Antibody Fv design against azurin iso-2

The binder covered a surface of Methylomonas azurin iso-2 built mostly from loops, where a hydrophobic patch of methionines, prolines and aromatic rings lay beside a polar stretch rich in threonine. All structures and outcomes here were computed from predictions of the interface, and none was confirmed by experiment.

Target sequence: ASCETTVTSGDTMTYSTRSISVPASCAEFTVNFEHKGHMPKTGMGHNWVLAKSADVGDVAKEGAHAGADNNFVTPGDKRVIAFTPIIGGGEKTSVKFKVSALSKDEAYTYFCSYPGHFSMMRGTLKLEE

Starting Fv: VH: QVQLVQSGAEVKKPGSSVKVSCKASGYTFIFYAVSWVRQAPGQGLEYLGIIFLVAGYTNYNEKFKGRVTITADKSTSTAYMELSSLRSEDTAVYYCARVVFRVSPDSSGIDVWGQGTMVTVSS VL: DVVMTQSPLSLPVTLGQPASISCRSSQSLLDSDGNTLLYWFQQRPGQSPRRLIYKVSNRDSGVPDRFSGSGSGTDFTLKISRVEAEDVGVYYCMQELELPYTFGQGTKLEIK

The two are predicted to dock like this:
Amino acid sequence: ASCETTVTSGDTMTYSTRSISVPASCAEFTVNFEHKGHMPKTGMGHNWVLAKSADVGDVAKEGAHAGADNNFVTPGDKRVIAFTPIIGGGEKTSVKFKVSALSKDEAYTYFCSYPGHFSMMRGTLKLEE
Amino acid sequence: QVQLVQSGAEVKKPGSSVKVSCKASGYTFIFYAVSWVRQAPGQGLEYLGIIFLVAGYTNYNEKFKGRVTITADKSTSTAYMELSSLRSEDTAVYYCARVVFRVSPDSSGIDVWGQGTMVTVSS
Amino acid sequence: DVVMTQSPLSLPVTLGQPASISCRSSQSLLDSDGNTLLYWFQQRPGQSPRRLIYKVSNRDSGVPDRFSGSGSGTDFTLKISRVEAEDVGVYYCMQELELPYTFGQGTKLEIK
């Protein structure tokens, strides 16, 4: 099993997948994130933000107030396990996080925190044994 | 109810400017973009430009570059289009329209239009 | 800019008969997510445009099922299976692949 995955998005507010499985054998897991659209990040920006499923509503709501300069993620938010910067069309980024931050007994959600995107741009992430 | 209500008709002299307002209601303003489109009497639809409301990104049809400015006031949920250096051929009905970018199976693109604002340019 | 070309520009039709409007784009309207971003609008006399069809073939809410859209790539068609008096107006295709968005010239549908 790979300790790395690639997620893509575009100008229509979707991720390429609705679920990610993270092998428990990985010490760290890498998400490569690509925006394959044409619009700049100021018009159709996307990121990849990971939190417990129970927290994502509040993380997204509070992140919207953090502004574009903070990638719509509240600085220092302990509920955020990992996040990428906001990227626009043609751009790529990545994030790596420790698999020890995950528990098999917990549900996780990844989502885009750009205002207005959360309800459509989300998926589940789980630790796989 | 999703609504876009525009300001009233205007009569302008050549060389002056006009600013048309578009008040949005019934939805969360910053989650959508606003486009402006015009229609000269007896003619087809002509796209002027768009504003994305979160960061204020604008894109204008090159034909109008330098003369059109699209802005918005998030606190009043109102978009504006200003056209400067008016000419008689700018006489038209000006429409604002909401743009949806969601990949919902039931919607995308321009989905709601304002009622239109007649701008007449005459000497 | 993406050029949108409609035909015919004028379409007189007998009540109850079918009508067909063609729209061609200067490039494919398929986006990176697999959606074809072609739209149809109806403008009745004296009114604002309204959306009829989004993404080639999807009827908007409240649009009668006598309206249908089809096509792919660069060639698209709007059909009205049986024209009614209320269908009088101008029909526009529009692309939303690239800014600036662009419209076809319009097809004026009239009853003979």

Numbering is sequential along each chain, and binder residues are labelled VH or VL. In the starting model, VH Phe31 rested on azurin Pro115 and Gly116. In CDR-H2, VH Phe52, Ala55 and Tyr57 together covered azurin Met39, Pro40, Thr42 and Gly43, while VH Val54 met azurin Phe72, Tyr114 and Pro115. CDR-H3 lay over azurin Thr12 to Thr14, Met39 and Met44, and CDR-L1 hydrogen-bonded to azurin Thr12 and the Lys36 backbone. Each variant was made from and compared with the reference, the best design up to that point.

1. VH Ala33 to Pro with VH Val103 to Ser left predicted binding about the same and was not kept. VH position 33, in CDR-H1, had no steady target contact with either residue. In CDR-H3, the valine had packed against azurin Thr12 and Thr14, whereas serine only grazed Thr14 and Met120. New hydrogen bonds, including one between the backbones of VH Phe101 and azurin Met13, may have offset the lost packing.

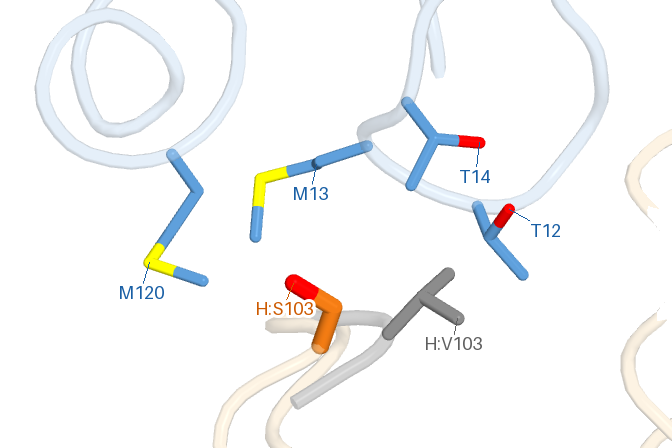
VH Val103 to Ser, with the old side chain in gray, the new one in orange, and azurin Thr12, Met13, Thr14 and Met120 in blue. These views use one predicted model apiece and draw its polar contacts as dashes; the discussion ignores those that don't recur across predictions.

2. VH Phe52 to His with VH Val103 to Lys gave a poorer predicted binder. The phenylalanine had lain on azurin Met39 and Gly43, and the valine on Thr12 and Thr14. More polar replacements may have suited this packing less well, but the variant could not be placed reliably and neither mutation was isolated.

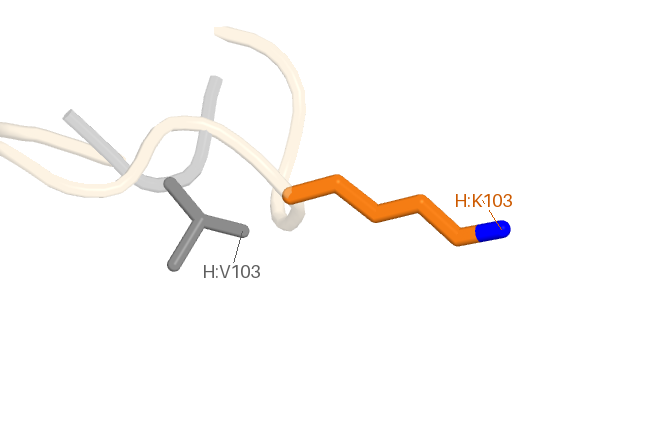
VH Val103 to Lys, with the old binder superimposed on the new pose.

3. VH Phe31 to Tyr with VH Ala55 to His was probably a poorer predicted binder. The mutations added a hydroxyl to the ring that had covered azurin Pro115 and Gly116, and enlarged the side chain beside azurin Thr42. The resulting pose was too uncertain to explain the outcome.

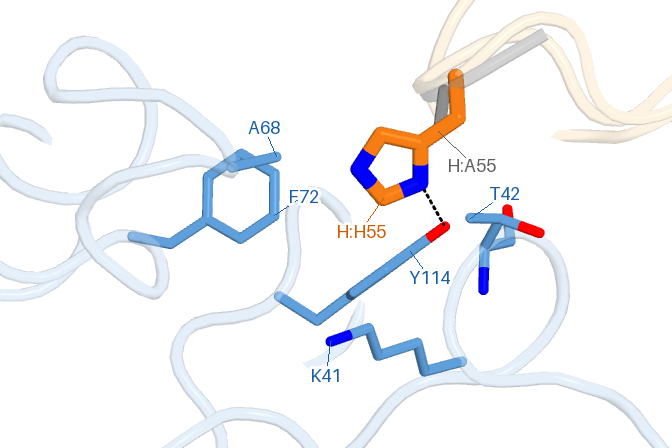
VH Ala55 to His near azurin Thr42, Ala68, Phe72 and Tyr114.

4. VH Val103 to Ser alone probably made a poorer predicted binder. No dependable pose emerged. Valine's packing on azurin Thr12 and Thr14 may have helped seat the starting design, although the same serine had been tolerated alongside VH Pro33 in variant 1.

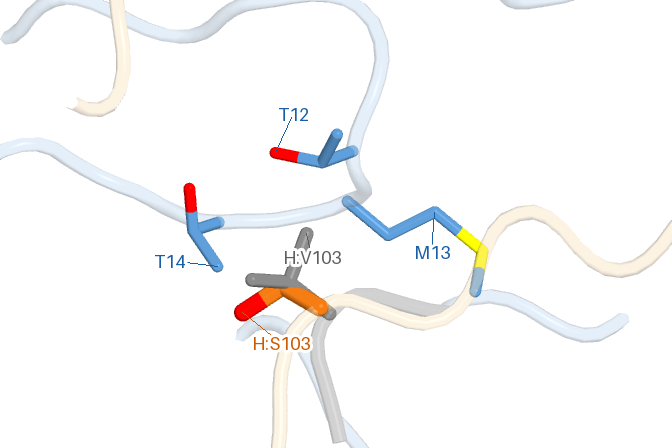
VH Val103 to Ser beside azurin Thr12, Met13 and Thr14.

5. With VH Arg102 to Gly, the Fv was expected to be a far stronger binder, and it became the reference. Arginine had leaned on azurin Met13, while glycine only brushed Thr12, Met13 and Met120. The neighbouring VH Phe101 now reached azurin Met13 as well as Met39 and Met44. Removing a long, charged side chain, or giving the backbone more freedom, plausibly let CDR-H3 settle onto the hydrophobic patch.

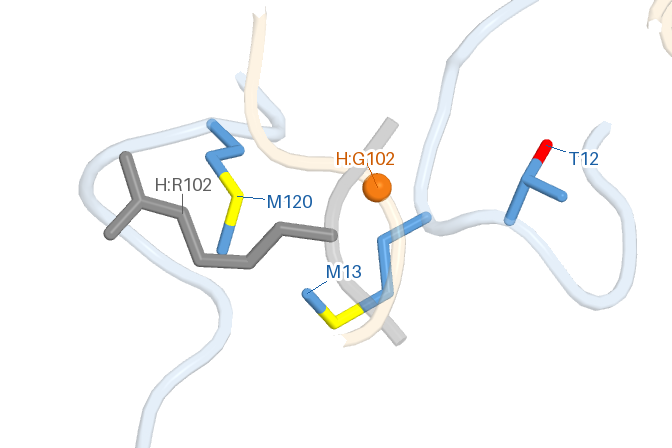
VH Arg102 to Gly beside azurin Thr12, Met13 and Met120.

6. VH Phe101 to Leu with VL Val56 to Ala was probably a poorer predicted binder. Where the ring had spanned azurin Met13, Met39 and Met44, the smaller leucine held only Met44. VL position 56, in CDR-L2, made no steady contact either way, but VL Ser32 lost its hydrogen bond and packing at azurin Lys36. These losses may have outweighed the packing gained at azurin Thr12 and Met120.

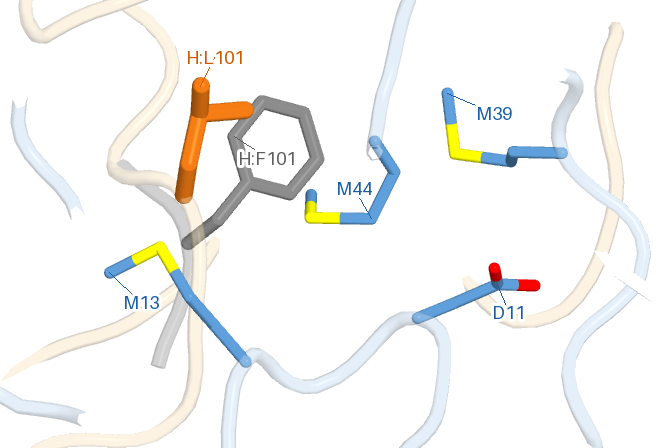
VH Phe101 to Leu among azurin Asp11, Met13, Met39 and Met44.

7. VL Asp31 to Asn with VL Ser32 to Asp produced a comparable predicted binder, so the reference stayed. VL position 31 skimmed azurin Thr12 before and after, while the new VL Asp32 lacked serine's hydrogen bond to the azurin Lys36 backbone. Fresh packing, such as VL Asp33 on azurin Thr14, may have compensated.

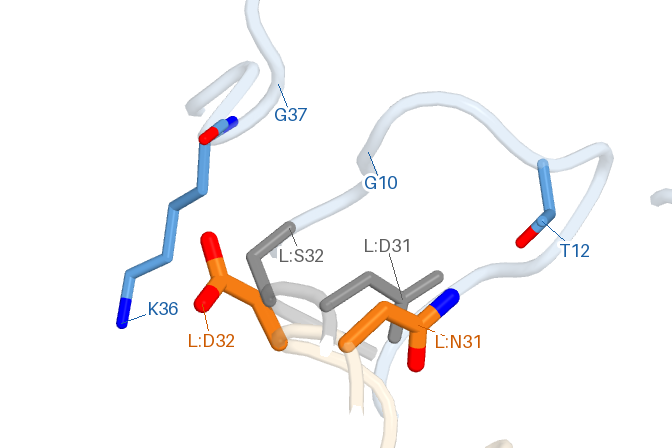
VL Asp31 to Asn and VL Ser32 to Asp near azurin Gly10, Thr12, Lys36 and Gly37.

8. VH Ala55 to Glu with VL Glu98 to Gln made a better predicted binder, and both mutations entered the reference. Alanine had touched only azurin Thr42. Glutamate kept that contact, extended to Ala68 and Tyr114, and hydrogen-bonded to the tyrosine, whose hydroxyl is a natural partner for a carboxylate. VL position 98, in CDR-L3, had no steady contact in either form, so the VH mutation was the likelier cause, though it was not tested alone.

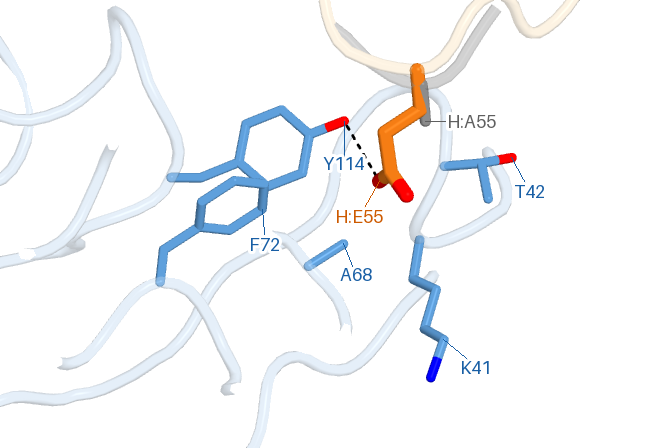
VH Ala55 to Glu near azurin Thr42, Ala68, Phe72 and Tyr114.

9. VH Leu53 to Pro with VH Val103 to Ser made little difference to predicted binding and was set aside. Neither residue at VH position 53 engaged the target steadily. Serine reduced valine's packing on azurin Thr14 to glancing contact, and VH Glu55 lost its packing on azurin Tyr114. The valine thus appeared dispensable in this setting.

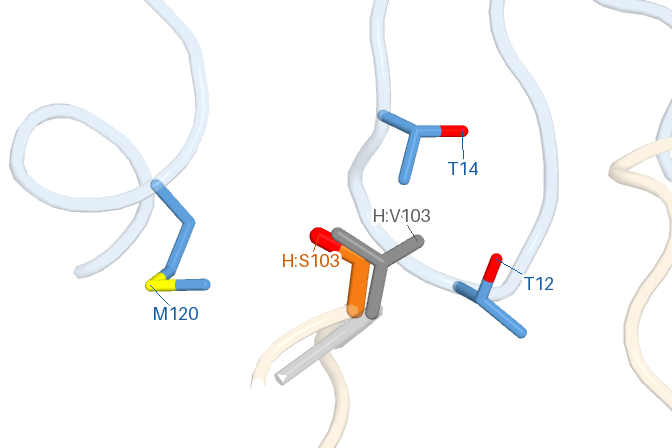
VH Val103 to Ser beside azurin Thr12, Thr14 and Met120.

10. The variant carrying VH Phe52 to Leu and VH Val103 to Phe was expected to be a far weaker binder. It removed the ring that had covered azurin Met39 and Gly43 and added bulk where valine had met azurin Thr14. The complex could not be modelled with confidence. Together with variant 2, this suggested a need for VH Phe52, but both variants also changed VH position 103.

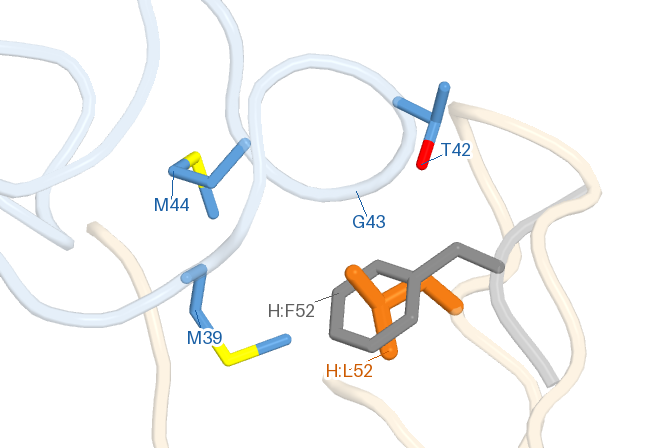
VH Phe52 to Leu near azurin Met39, Thr42, Gly43 and Met44.

11. VH Phe101 to Leu, this time alone, left predicted binding essentially unchanged and was not adopted. Leucine again kept azurin Met44 and gave up Met13 and Met39, while VH Val103 gained packing and a backbone-to-backbone hydrogen bond with azurin Thr12. The loop seemed able to make up for the smaller side chain, so losing the ring may not fully explain variant 6.

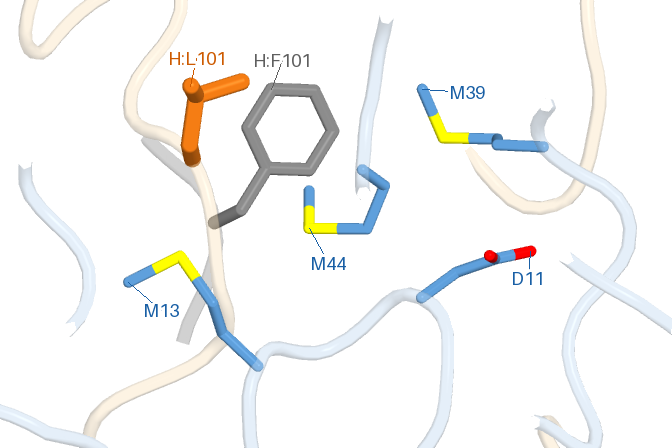
VH Phe101 to Leu with azurin Asp11, Met13, Met39 and Met44.

12. VH Glu55 to Met with VH Val103 to Glu yielded a poorer predicted binder. Methionine retained glutamate's packing and added azurin Phe72, but lost the hydrogen bond to Tyr114. VH Glu103 stayed on azurin Thr14 and formed a salt bridge with Arg18. The lost hydrogen bond may have been worth more than these additions, or the new charge in CDR-H3 may have carried its own cost.

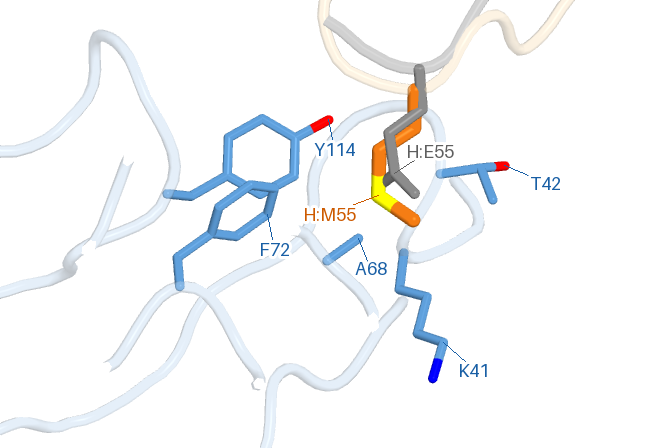
VH Glu55 to Met near azurin Thr42, Ala68, Phe72 and Tyr114.

13. After VH Gly102 to Asn, the Fv was expected to be a weaker binder. Asparagine packed against azurin Met120 and its neighbours gained contacts with azurin Met13, but VL Ser32 and VL Leu37 lost their packing on azurin Lys36 and Thr12, respectively. Since even a modest neutral side chain was unfavorable, glycine's advantage over arginine seemed to involve size or flexibility and not merely charge.

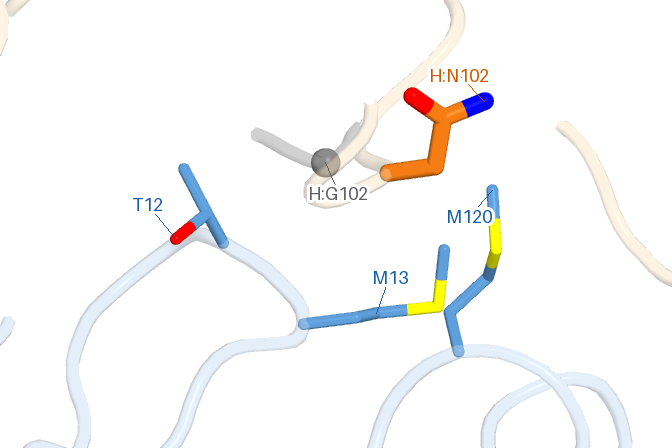
VH Gly102 to Asn beside azurin Thr12, Met13 and Met120.

14. VH Gly102 to Leu with VL Ser32 to Tyr was probably a poorer predicted binder. Leucine lay against azurin Met13 and Met120. Tyrosine exchanged serine's hydrogen bond to the azurin Lys36 backbone for bonds to Gly10, Thr12 and Thr14, while VL Asp33 lost its bond to azurin Thr12. The added contacts brought no net benefit, possibly because the glycine was gone.

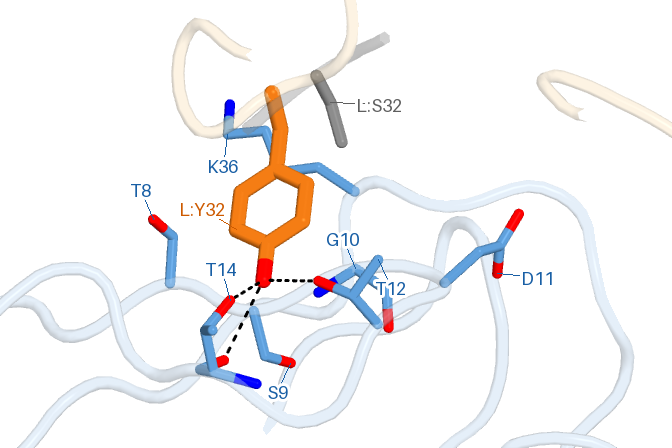
VL Ser32 to Tyr among azurin Ser9, Gly10, Thr12, Thr14 and Lys36.

15. Pairing VH Leu53 to Pro with VH Gly102 to Leu gave a poorer predicted binder. The proline made no steady contact and the new leucine rested on azurin Met13. Although CDR-L3 picked up azurin His38, VH Phe31 lost azurin Pro115 and VL Leu37 lost azurin Thr12. Because variant 9 had tolerated the proline, replacing glycine was the more likely cause.

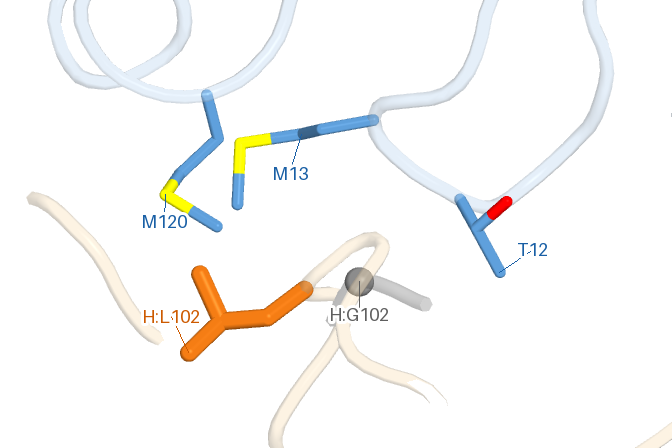
VH Gly102 to Leu beside azurin Thr12, Met13 and Met120.

16. VH Ser104 to Asp with VL Asp60 to Ala was expected to be a slightly stronger binder and became the reference. In CDR-H3, aspartate packed against azurin Met120, which serine had scarcely reached. VL position 60, in CDR-L2, had no steady contact before or after. The closer fit may explain the small gain, but the mutations were not separated.

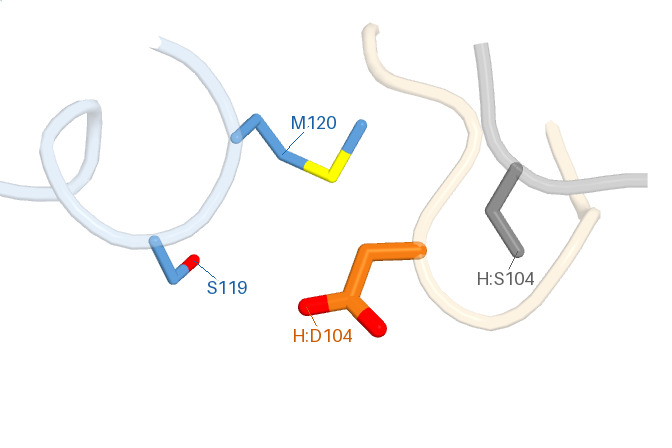
VH Ser104 to Asp beside azurin Ser119 and Met120.

17. VH Gly102 to Asn with VH Asp104 to Ser made a poorer predicted binder. Asparagine packed on azurin Met13 and Met120, while the restored serine only brushed Met120. VL Ser32 and VL Asp33 lost their hydrogen bonds to the azurin backbone at Lys36 and Thr12. As in variant 13, a side chain at VH position 102 may have disturbed the seating of CDR-L1.

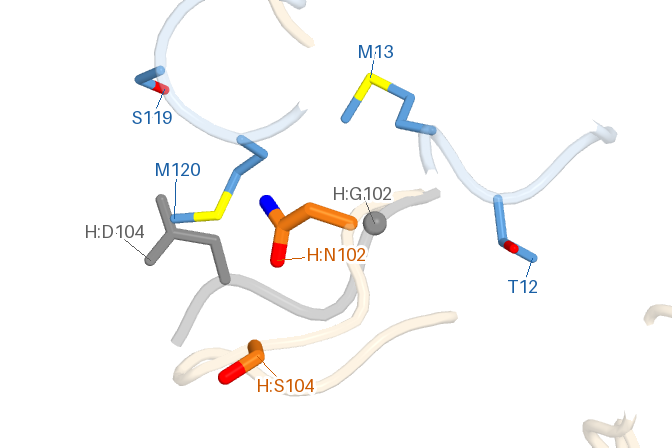
VH Gly102 to Asn and VH Asp104 to Ser near azurin Thr12, Met13, Ser119 and Met120.

18. With VH Glu55 to Arg, the Fv was expected to be a weaker binder. Arginine still reached azurin Thr42 and Ala68 but neither packed on Tyr114 nor hydrogen-bonded to it, and VH Val54 lost azurin Phe72. This single mutation supported the value of glutamate's link to the tyrosine. A positive charge near azurin Lys41 may also have been unfavorable.

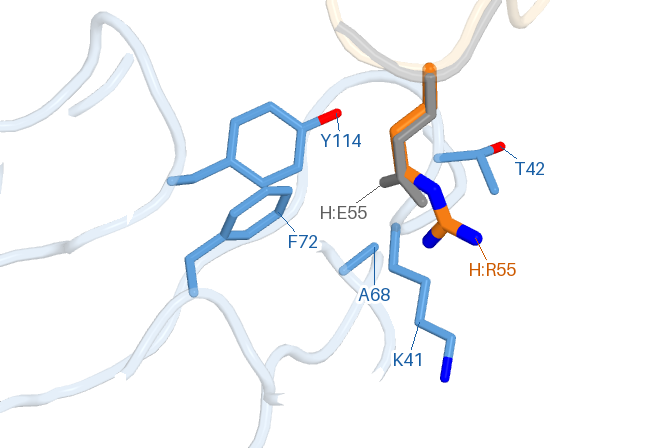
VH Glu55 to Arg near azurin Lys41, Thr42, Ala68, Phe72 and Tyr114.

19. VH Glu55 to Met with VL Ser32 to His was a slightly poorer predicted binder. Methionine again gained azurin Phe72 and lost the Tyr114 hydrogen bond. Histidine bonded to the azurin backbone at Ser9 in place of Lys36, and VL Asp33 lost its bonds to azurin Thr12. New CDR-H3 hydrogen bonds to azurin Met13 and Arg18 may have softened these losses.

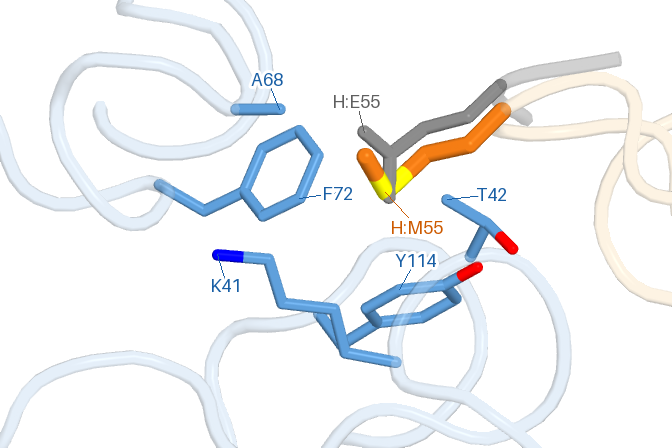
VH Glu55 to Met with azurin Thr42, Ala68, Phe72 and Tyr114.

The best design overall was variant 16, a far better predicted binder than the starting Fv, with a confidently modelled interface. It carried VH Ala55 to Glu, VH Arg102 to Gly, VH Ser104 to Asp, VL Asp60 to Ala and VL Glu98 to Gln.

Final Fv: VH: QVQLVQSGAEVKKPGSSVKVSCKASGYTFIFYAVSWVRQAPGQGLEYLGIIFLVEGYTNYNEKFKGRVTITADKSTSTAYMELSSLRSEDTAVYYCARVVFGVDPDSSGIDVWGQGTMVTVSS VL: DVVMTQSPLSLPVTLGQPASISCRSSQSLLDSDGNTLLYWFQQRPGQSPRRLIYKVSNRASGVPDRFSGSGSGTDFTLKISRVEAEDVGVYYCMQELQLPYTFGQGTKLEIK

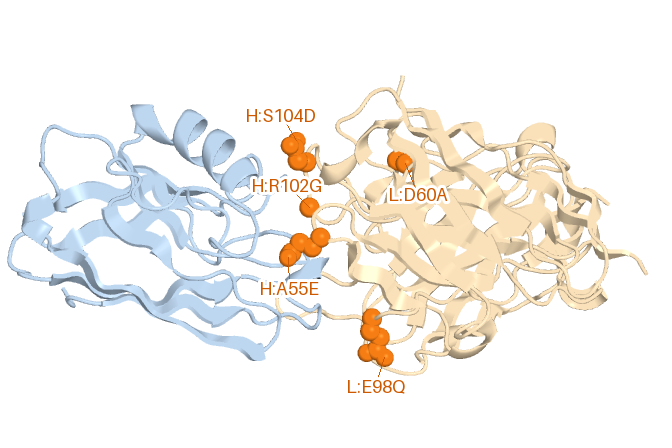
The final complex, with azurin in pale blue, the Fv in pale orange and the side chains that differ from the start as orange spheres.

The predictions favored hydrophobic cover for azurin's central patch, supplied by VH Phe31, Phe52, Val54, Tyr57 and Phe101. Of these, VH Val54 and Tyr57 were never varied, and leucine could stand in for VH Phe101 in one setting. The clearest preference was for glycine at VH position 102, facing azurin Met13 and Met120. Glutamate was favored at VH position 55, where it could hydrogen-bond to azurin Tyr114, and more tentatively aspartate at VH position 104, against azurin Met120. Along the polar edge, the small polar residues VL Ser32, Asp33 and Asn35 provided hydrogen bonds to azurin Thr12, Thr14 and the Lys36 backbone.

The predictions argued against adding a side chain at VH position 102 or placing arginine at VH position 55. On the evidence of paired mutations only, they also disfavored methionine at VH position 55 and replacing VH Phe52 while enlarging VH Val103. Extra contacts alone were a poor guide, and the favored design combined hydrophobic packing and well-placed hydrogen bonds with room for azurin's methionines beneath CDR-H3.